The target is a Complex 1 LYR protein domain-containing protein from green plants: MSAAVEARALLRAFLRQGRRFPNYNIREYIRRRAKEGFHEAASVTDPAAVAALLQSGRQELEVVKRQSLVYQLYGRKVKNVLELDLAVQHGASA

The starting design is an 87-residue minibinder: SEEEEDEKLLAELMEAIEPLIDLFVIENEGKSAESILESIFESPGFIKEVAEDILEDPELAENFDRVMKLFKSPEGREATYEKIRRN

Folding the sequences together gives this model.
């Protein structure tokens, strides 16, 4: 995968992950940061520097994905507590 | 009604493809909103990406042909233009 193709794919992934947050300010922050990172990568010609930017972007994307999953899990647990008051399963906390 | 269902589906479509529209706007920074809009609907590659995003959303995918028709409709073009202008 070329660096330009990967940079585009990373930008798209950040924008899609930002949409998973309900808070407007968080979504706009992620959008702005992704745009800034994309333009930075586009302005760099040294292959090693581009590779480092892409690696940093992949790591940051994984952080965003984990934060999104925590939100979904928390919301799920809130819903499950209401639904599971009648039949709770706690495998880890015994 | 059918009109209310279309409005709901179009709103859901615009939410689902907003990242793709944002990506295209970023890639075409400096061009007018009108030029970007024209490029979107003249780009077979972009249309294919919209179709791919529709298929990833179960509700939109159930209504694929209807949603694609809505995207290409005057209403879909107007909604896309508003997303472009927001940037």
């Amino acid at each position: 995968m070329s660096a330009a193709v990967e940079a585009r794919a990373l930008l798209r992934a950040f924008l899609r992950q930002g949409r998973r947050f309900p808070n407007y300010n968080i979504r706009e922050y992620i959008r702005r940061r992704a745009k800034e990172g994309f333009h930075e990568a586009a302005s760099v010609t040294d292959p090693a520097a581009v590779a480092a930017l892409l690696q940093s972007g992949r790591q940051e994307l994984e952080v965003v994905k984990r934060q999104s999953l925590v939100y979904q899990l928390y919301g799920r647990k809130v819903k499950n507590v209401l639904e599971l008051d009648l039949a709770v399963q706690h495998g880890a906390s015994a | 009604s059918e009109e209310e269902e279309d409005e709901k589906l179009l709103a859901e479509l615009m939410e689902a493809i907003e990242p793709l529209i944002d990506l295209f706007v970023i890639e075409n920074e400096g061009k007018s909103a009108e030029s970007i809009l024209e490029s979107i609907f003249e780009s077979p590659g972009f249309i294919k990406e919209v179709a791919e995003d529709i298929l990833e959303d179960p509700e939109l995918a159930e209504n694929f042909d209807r949603v694609m028709k809505l995207f290409k409709s005057p209403e879909g073009r107007e909604a896309t233009y508003e997303k472009i202008r927001r940037n």

The target's site is helical, with positive R8, R12, R16, R19, R27, R31 and K35 alongside L11, L15, F38 and H39. The binder meets it mainly with helices 1 and 3.

Every structure and binding change here is computed rather than measured. Each mutant is built on, and compared with, the best design so far, called the template.

## Mutant 1

The mutations are E to A at position 7, L to E at 55 and E to A at 62, in helices 1, 3 and 4. None of the old residues steadily touches the target. The model expects binding to rise, making this the template. The replacements make no steady contact either, so the interface doesn't explain the gain.

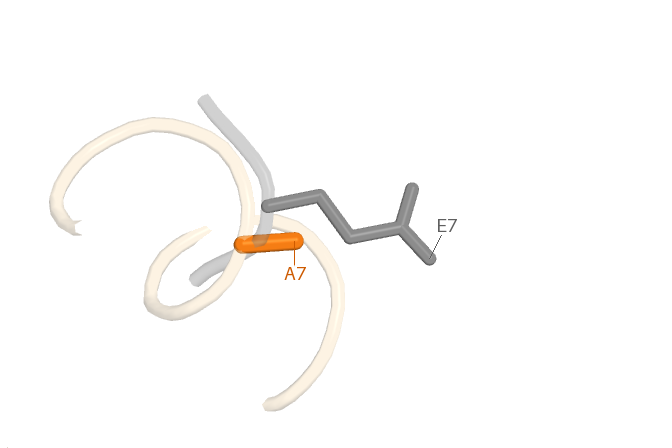
E to A at 7, with no target residue nearby; close-ups show old side chains gray, new ones orange and target residues blue. Here and below, any dashes link polar atoms that lie close in one sampled model; a bond that most other predictions lack is treated as absent in the text.

## Mutant 2

Helix 1 takes P to G at position 19, D to I at 22 and L in place of I at 26. The proline rests against target L15, R16 and R19; the aspartate touches L15 and salt-bridges R31; the isoleucine meets L11, K35 and F38.

The trio is worth a look, because it improves predicted binding and becomes the template. Binder G19 only grazes target L15, I22 lies against L15 and R31, and L26 keeps K35 and F38. Elsewhere, binder E49 gains a backbone hydrogen bond to target R12, and D57 a salt bridge to R19. I22 plausibly suits the greasy surface formed by a leucine and an arginine's carbon chain, though its contribution isn't isolated.

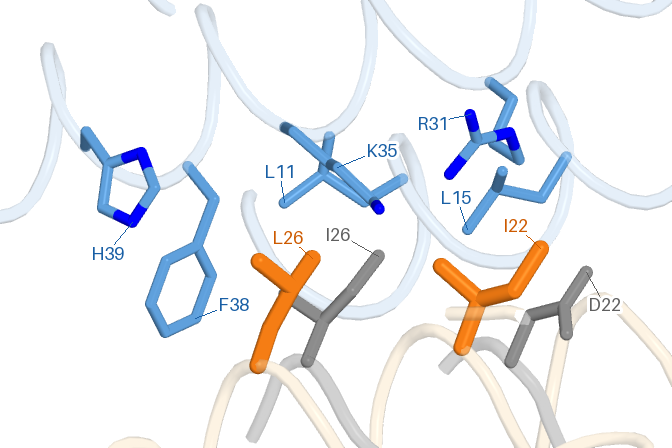
D to I at 22 and I to L at 26, with target L15, R31, K35 and F38.

## Mutant 3

Helix 1 gets L to Y at position 23 and E to A at 27. The leucine nestles among target R8, L11 and R12; the glutamate pairs with R8 and touches F38. The computed outcome is strongly negative for binding. No reliable bound arrangement emerges, perhaps because tyrosine crowds the site while alanine loses a salt bridge.

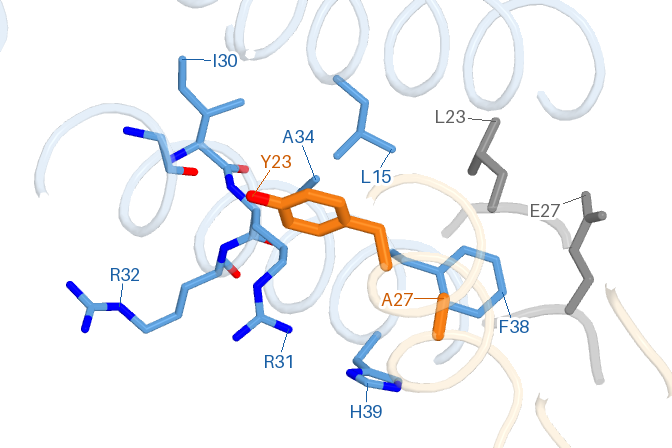
L to Y at 23 and E to A at 27, overlaid on the template's pose, with target L15, R31 and F38.

## Mutant 4

I to F at position 22 joins E to D at 49 and E to Q at 52, both in helix 3. The isoleucine touches target L15 and R31; both glutamates bridge to R12, the first also to R8. Under these mutations, predicted binding is worse.

Binder F22 and D49 keep their partners, while Q52 holds target R12 by a hydrogen bond. Binder E18 gains target R27 and R31, but D57 loses R19. Removing the charge at 52 may contribute.

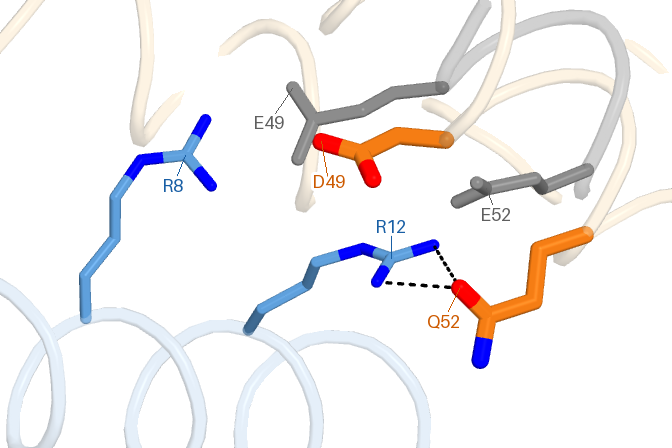
E to D at 49 and E to Q at 52, with target R8 and R12.

## Mutant 5

Next come I to M at position 22, L to F at 23 and E to L at 27. Together the old residues cover target R8, L11, R12, L15, R31 and F38. The modelled effect is to weaken binding greatly, leaving the binder's placement uncertain. Again, a ring at 23 and a missing acid at 27 are suspects.

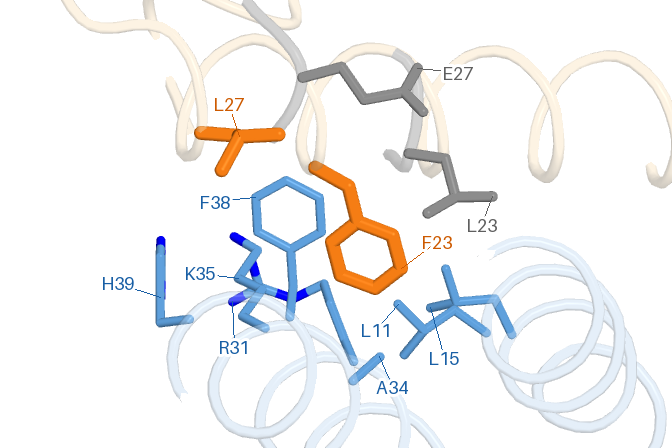
L to F at 23 and E to L at 27, overlaid on the template's pose, with target L11, L15 and F38.

## Mutant 6

This mutant has E to A at position 12, V to A at 67 and R to A at 86. The glutamate brushes target R19, the arginine brushes Y24 and E28, and the valine has no steady contact. Predicted affinity declines sharply, with no dependable complex. Such faint contacts don't explain the loss.

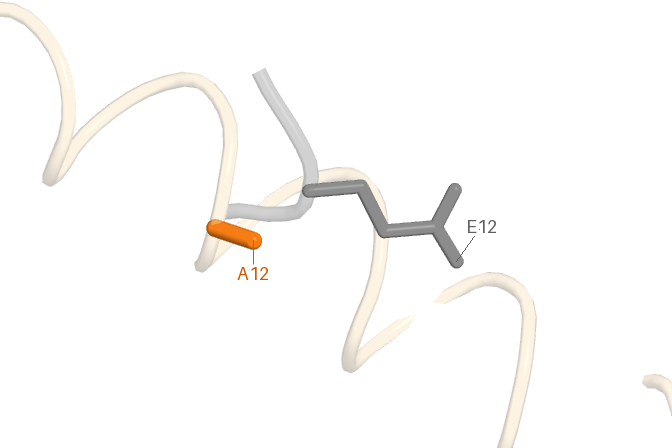
E to A at 12, overlaid on the template's pose, with no target residue nearby.

## Mutant 7

E to Q at position 15 accompanies D to Q at 53. Binder E15 grazes target R19, while D53 salt-bridges R12 and R16. The model expects binding to fall steeply and cannot place the binder reliably. Neutral glutamine is probably a poor substitute for an acid between arginines.

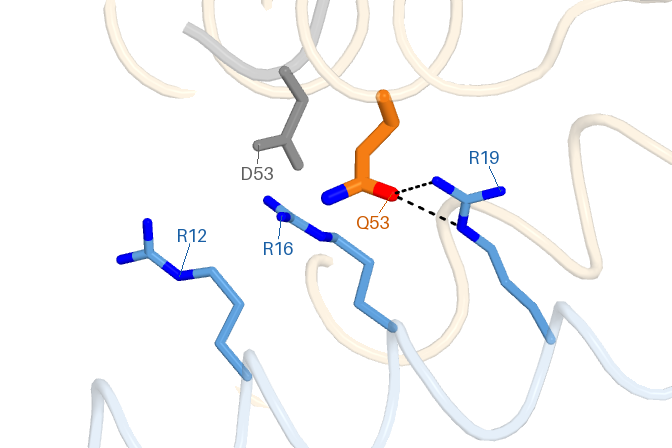
D to Q at 53, with target R12, R16 and R19.

## Mutant 8

Two loop residues change: D to E at position 57 and N to W at 87. The aspartate pairs with target R19; the asparagine hydrogen-bonds to R31 and, through backbone, K35. The pair is notable for badly impairing predicted binding.

Binder E57 keeps its bridge and E18 gains one to target R31, but W87 merely leans on R31. Trading hydrogen bonds for bulk may be the cost.

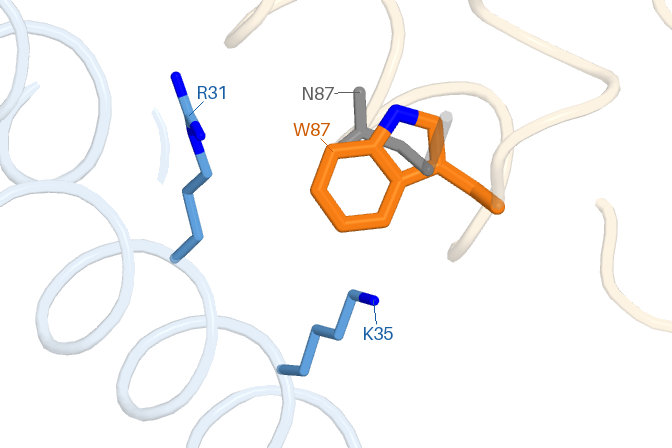
N to W at 87, with target R31 and K35.

## Mutant 9

The mutations are E to L at position 27, E to R at 49 and E to A at 56. The first two glutamates bridge to target R8, the second also to R12, and the third skims R16. Against the template, the computed outcome is heavily negative, with no settled placement. The new arginine probably repels the target's own.

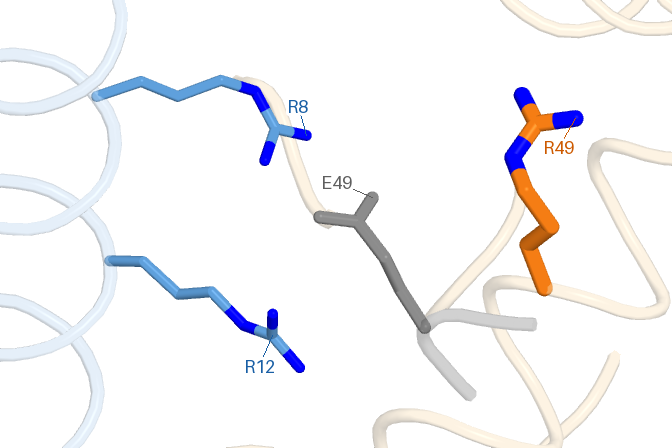
E to R at 49, overlaid on the template's pose, with target R8 and R12.

## Mutant 10

L to I at position 20 comes with D to L at 53. Binder L20 lightly touches target R8 and R12, while D53 pairs with R12 and R16. Modelled binding is far worse, and the complex is uncertain. As in mutant 7, losing the charge at 53 is a likely cause.

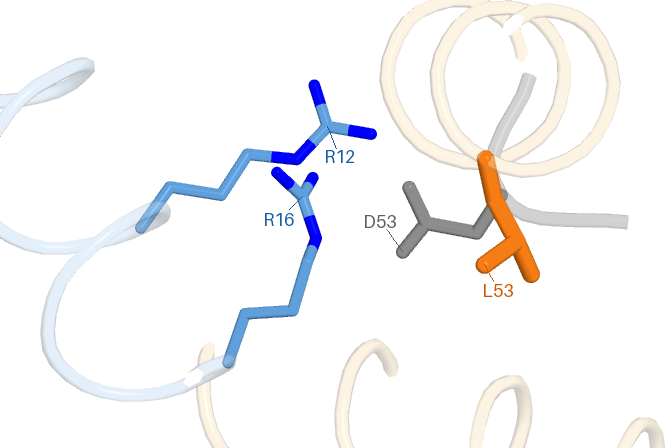
D to L at 53, overlaid on the template's pose, with target R12 and R16.

## Mutant 11

Here we have I to D at position 22, F to Y at 41 and V to L at 50. Only the isoleucine steadily touches the target, at L15 and R31. The predicted effect is to weaken binding.

Binder D22 salt-bridges target R31 but leaves L15, N87 gains a hydrogen bond to K35, and the other replacements make no steady contact. This hints that nonpolar contact matters more than charge at 22.

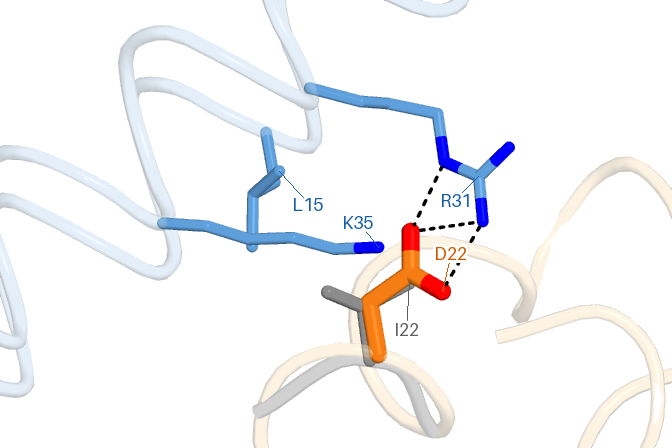
I to D at 22, with target L15, R31 and K35.

## Mutant 12

L to D at position 20 joins K to E at 48. The leucine skims target R8 and R12; the lysine has no steady partner. Predicted affinity improves, and this becomes the template.

Binder D20 salt-bridges target R12 and R16, while E48 stays unengaged. Binder E18 gains target R27, though E49 loses its backbone bond to R12 and D57 its bridge to R19. An acid likely suits these arginines better than leucine, and the more negative overall charge may also help.

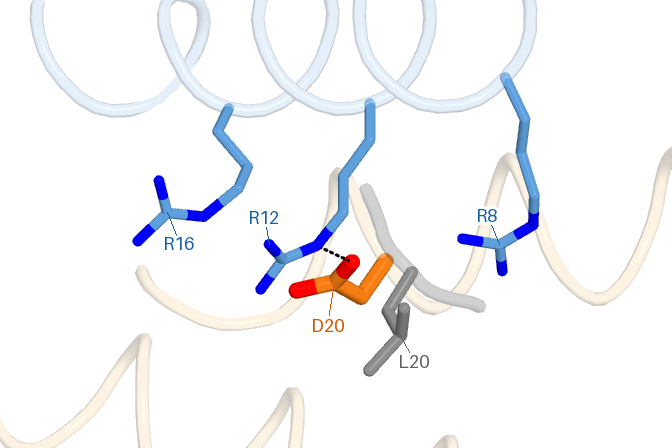
L to D at 20, with target R8, R12 and R16.

## Mutant 13

Helix 1 takes A to Y at position 16 and D to Q at 20. The alanine has a backbone hydrogen bond with target R19; the aspartate bridges R12 and R16. The model expects binding to plunge and finds no convincing fit. Uncharged leucine was tolerated at 20, so tyrosine's bulk may share the blame.

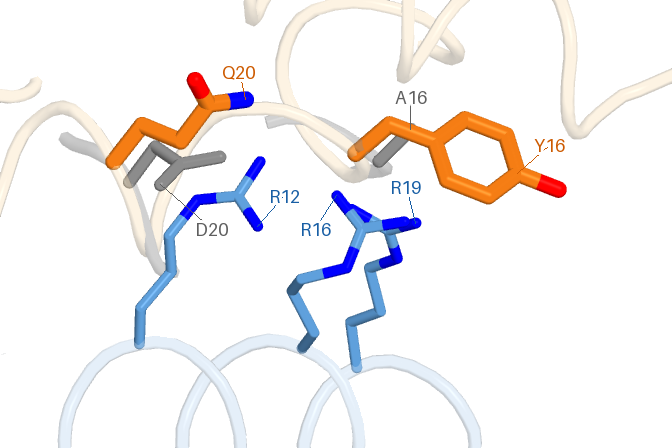
A to Y at 16 and D to Q at 20, with target R12, R16 and R19.

## Mutant 14

E to Q at position 15 accompanies L to W at 23. In this template, binder E15 pairs with target R27, and L23 sits among R8, L11 and R12. The combination deserves a look, because it severely impairs predicted binding. No trustworthy complex results, consistent with limited room for rings at 23.

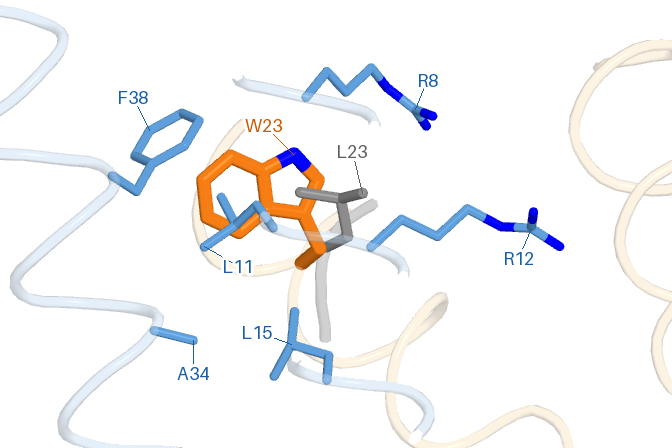
L to W at 23, overlaid on the template's pose, with target R8, L11 and R12.

## Mutant 15

Helix 1 gets E to R at position 15, E to D at 18 and L to M at 23. Both glutamates pair with target R27; the leucine contacts R8, L11 and R12. The computed outcome is strongly negative, with the placement unresolved. Reversing a charge beside target R27 is one plausible cause.

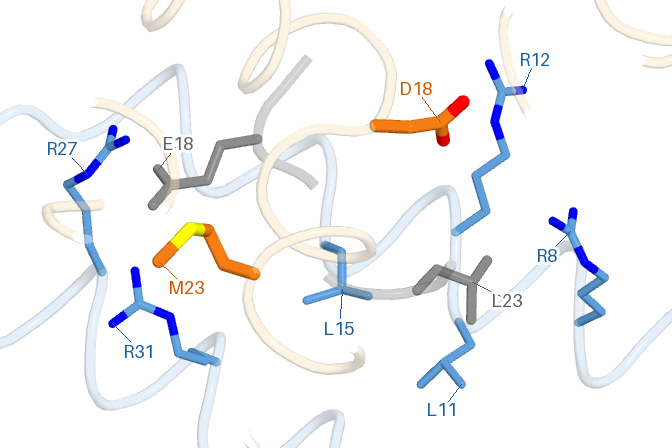
E to D at 18 and L to M at 23, overlaid on the template's pose, with target L11, R12 and R27.

## Mutant 16

The mutations are L to K at position 26, E to D at 27 and E to N at 56. The old residues respectively engage target K35 and F38, R8 and F38, and R16 and R19. Predicted binding is much worse, without a clear docking position. Lysine may be repelled by target K35, and asparagine cannot form salt bridges.

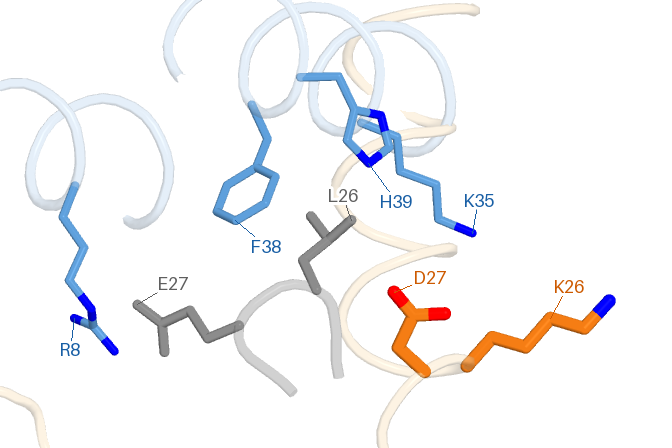
L to K at 26 and E to D at 27, overlaid on the template's pose, with target R8, K35 and F38.

## Mutant 17

A to S at position 16 joins E to D at both 29 and 56. Binder A16 has its backbone bond to target R19, loop residue E29 hydrogen-bonds to H39, and E56 bridges R16 and R19. These changes greatly weaken modelled binding and leave the arrangement in doubt. Charge is preserved, so the shorter acids may lack reach.

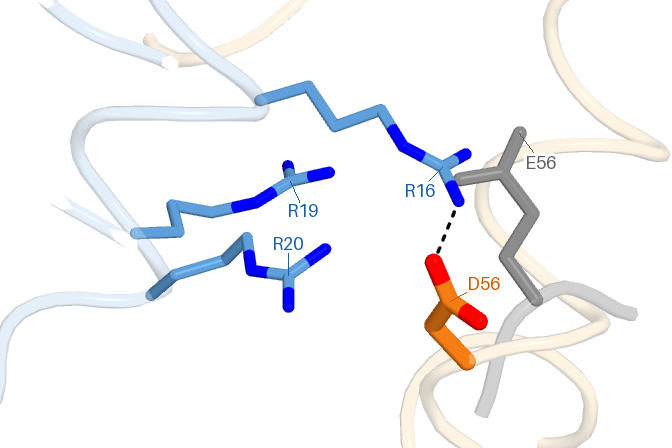
E to D at 56, with target R16, R19 and R20.

## Mutant 18

This mutant has D to S at position 20, E to D at 49 and E to L at 52. All three old acids salt-bridge target R12. Predicted affinity declines steeply, and no reliable complex appears. Stripping two negative partners from that arginine probably matters.

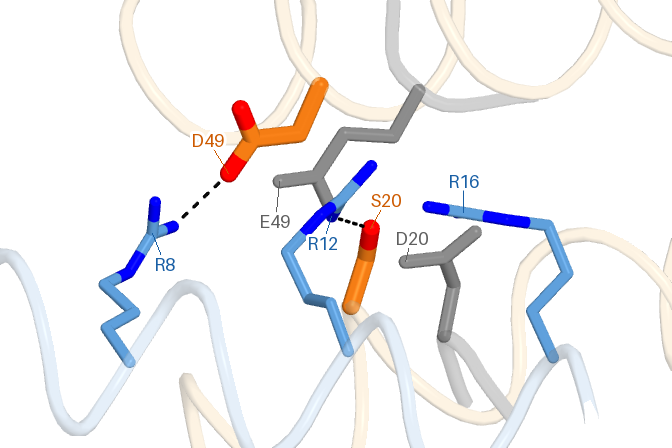
D to S at 20 and E to D at 49, with target R8, R12 and R16.

## Mutant 19

E to S at position 18 comes with D to E at 53 and E to D at 56. Binder E18 pairs with target R27, while D53 and E56 share R16 and R19, and D53 also reaches R12. The model expects binding to fall sharply, with no assured placement. One lost charge and two altered lengths could disrupt this network.

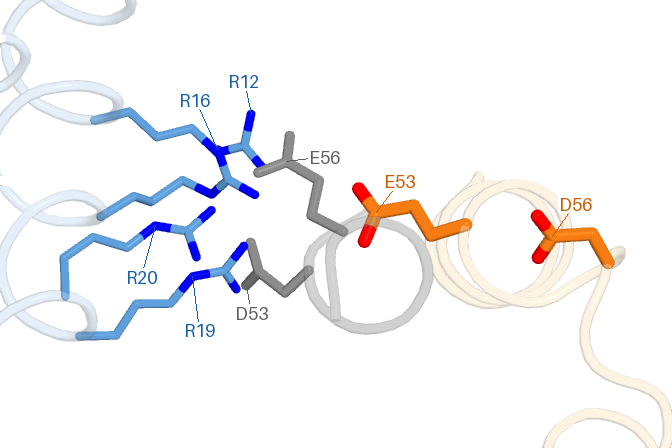
D to E at 53 and E to D at 56, overlaid on the template's pose, with target R12, R16 and R19.

## What this target wants

The best design is mutant 12, which also carries the mutations of mutants 1 and 2 and is predicted to bind far better than the start: SEEEEDAKLLAELMEAIEGDIILFVLENEGKSAESILESIFESPGFIEEVAEDIEEDPELAANFDRVMKLFKSPEGREATYEKIRRN

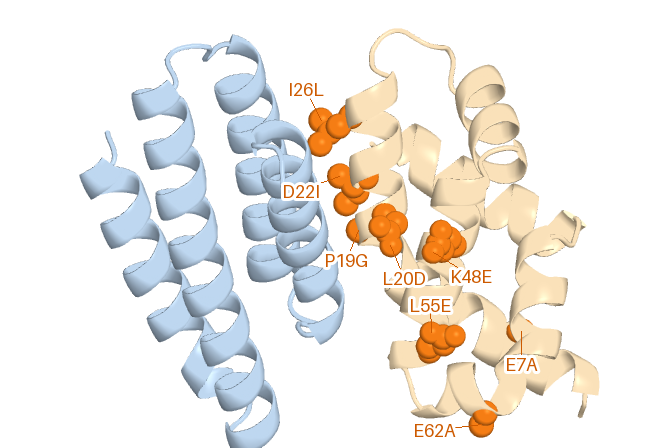
The final complex, with the target pale blue, the binder pale orange and side chains changed from the start as orange spheres.

The predictions favor a medium-sized aliphatic strip on helix 1: binder I22 against target L15 and R31, binder L23 among target R8, L11 and R12, and binder L26 against target K35 and F38.

Around it, they favor acids. Binder D20, E27, E49, E52, D53 and E56 pair with the target's row of R8, R12, R16 and R19, while binder E15 and E18 hold target R27. Hydrogen bonds from binder A16 (via backbone), E29 and N87 reach target R19, H39 and R31, respectively.

They disfavor aromatic rings at binder positions 16, 22, 23 and 87, positive charges at 15, 26 and 49, and neutralizing or resizing the interface acids. Because every mutant combines several mutations, these preferences are inferences rather than isolated effects.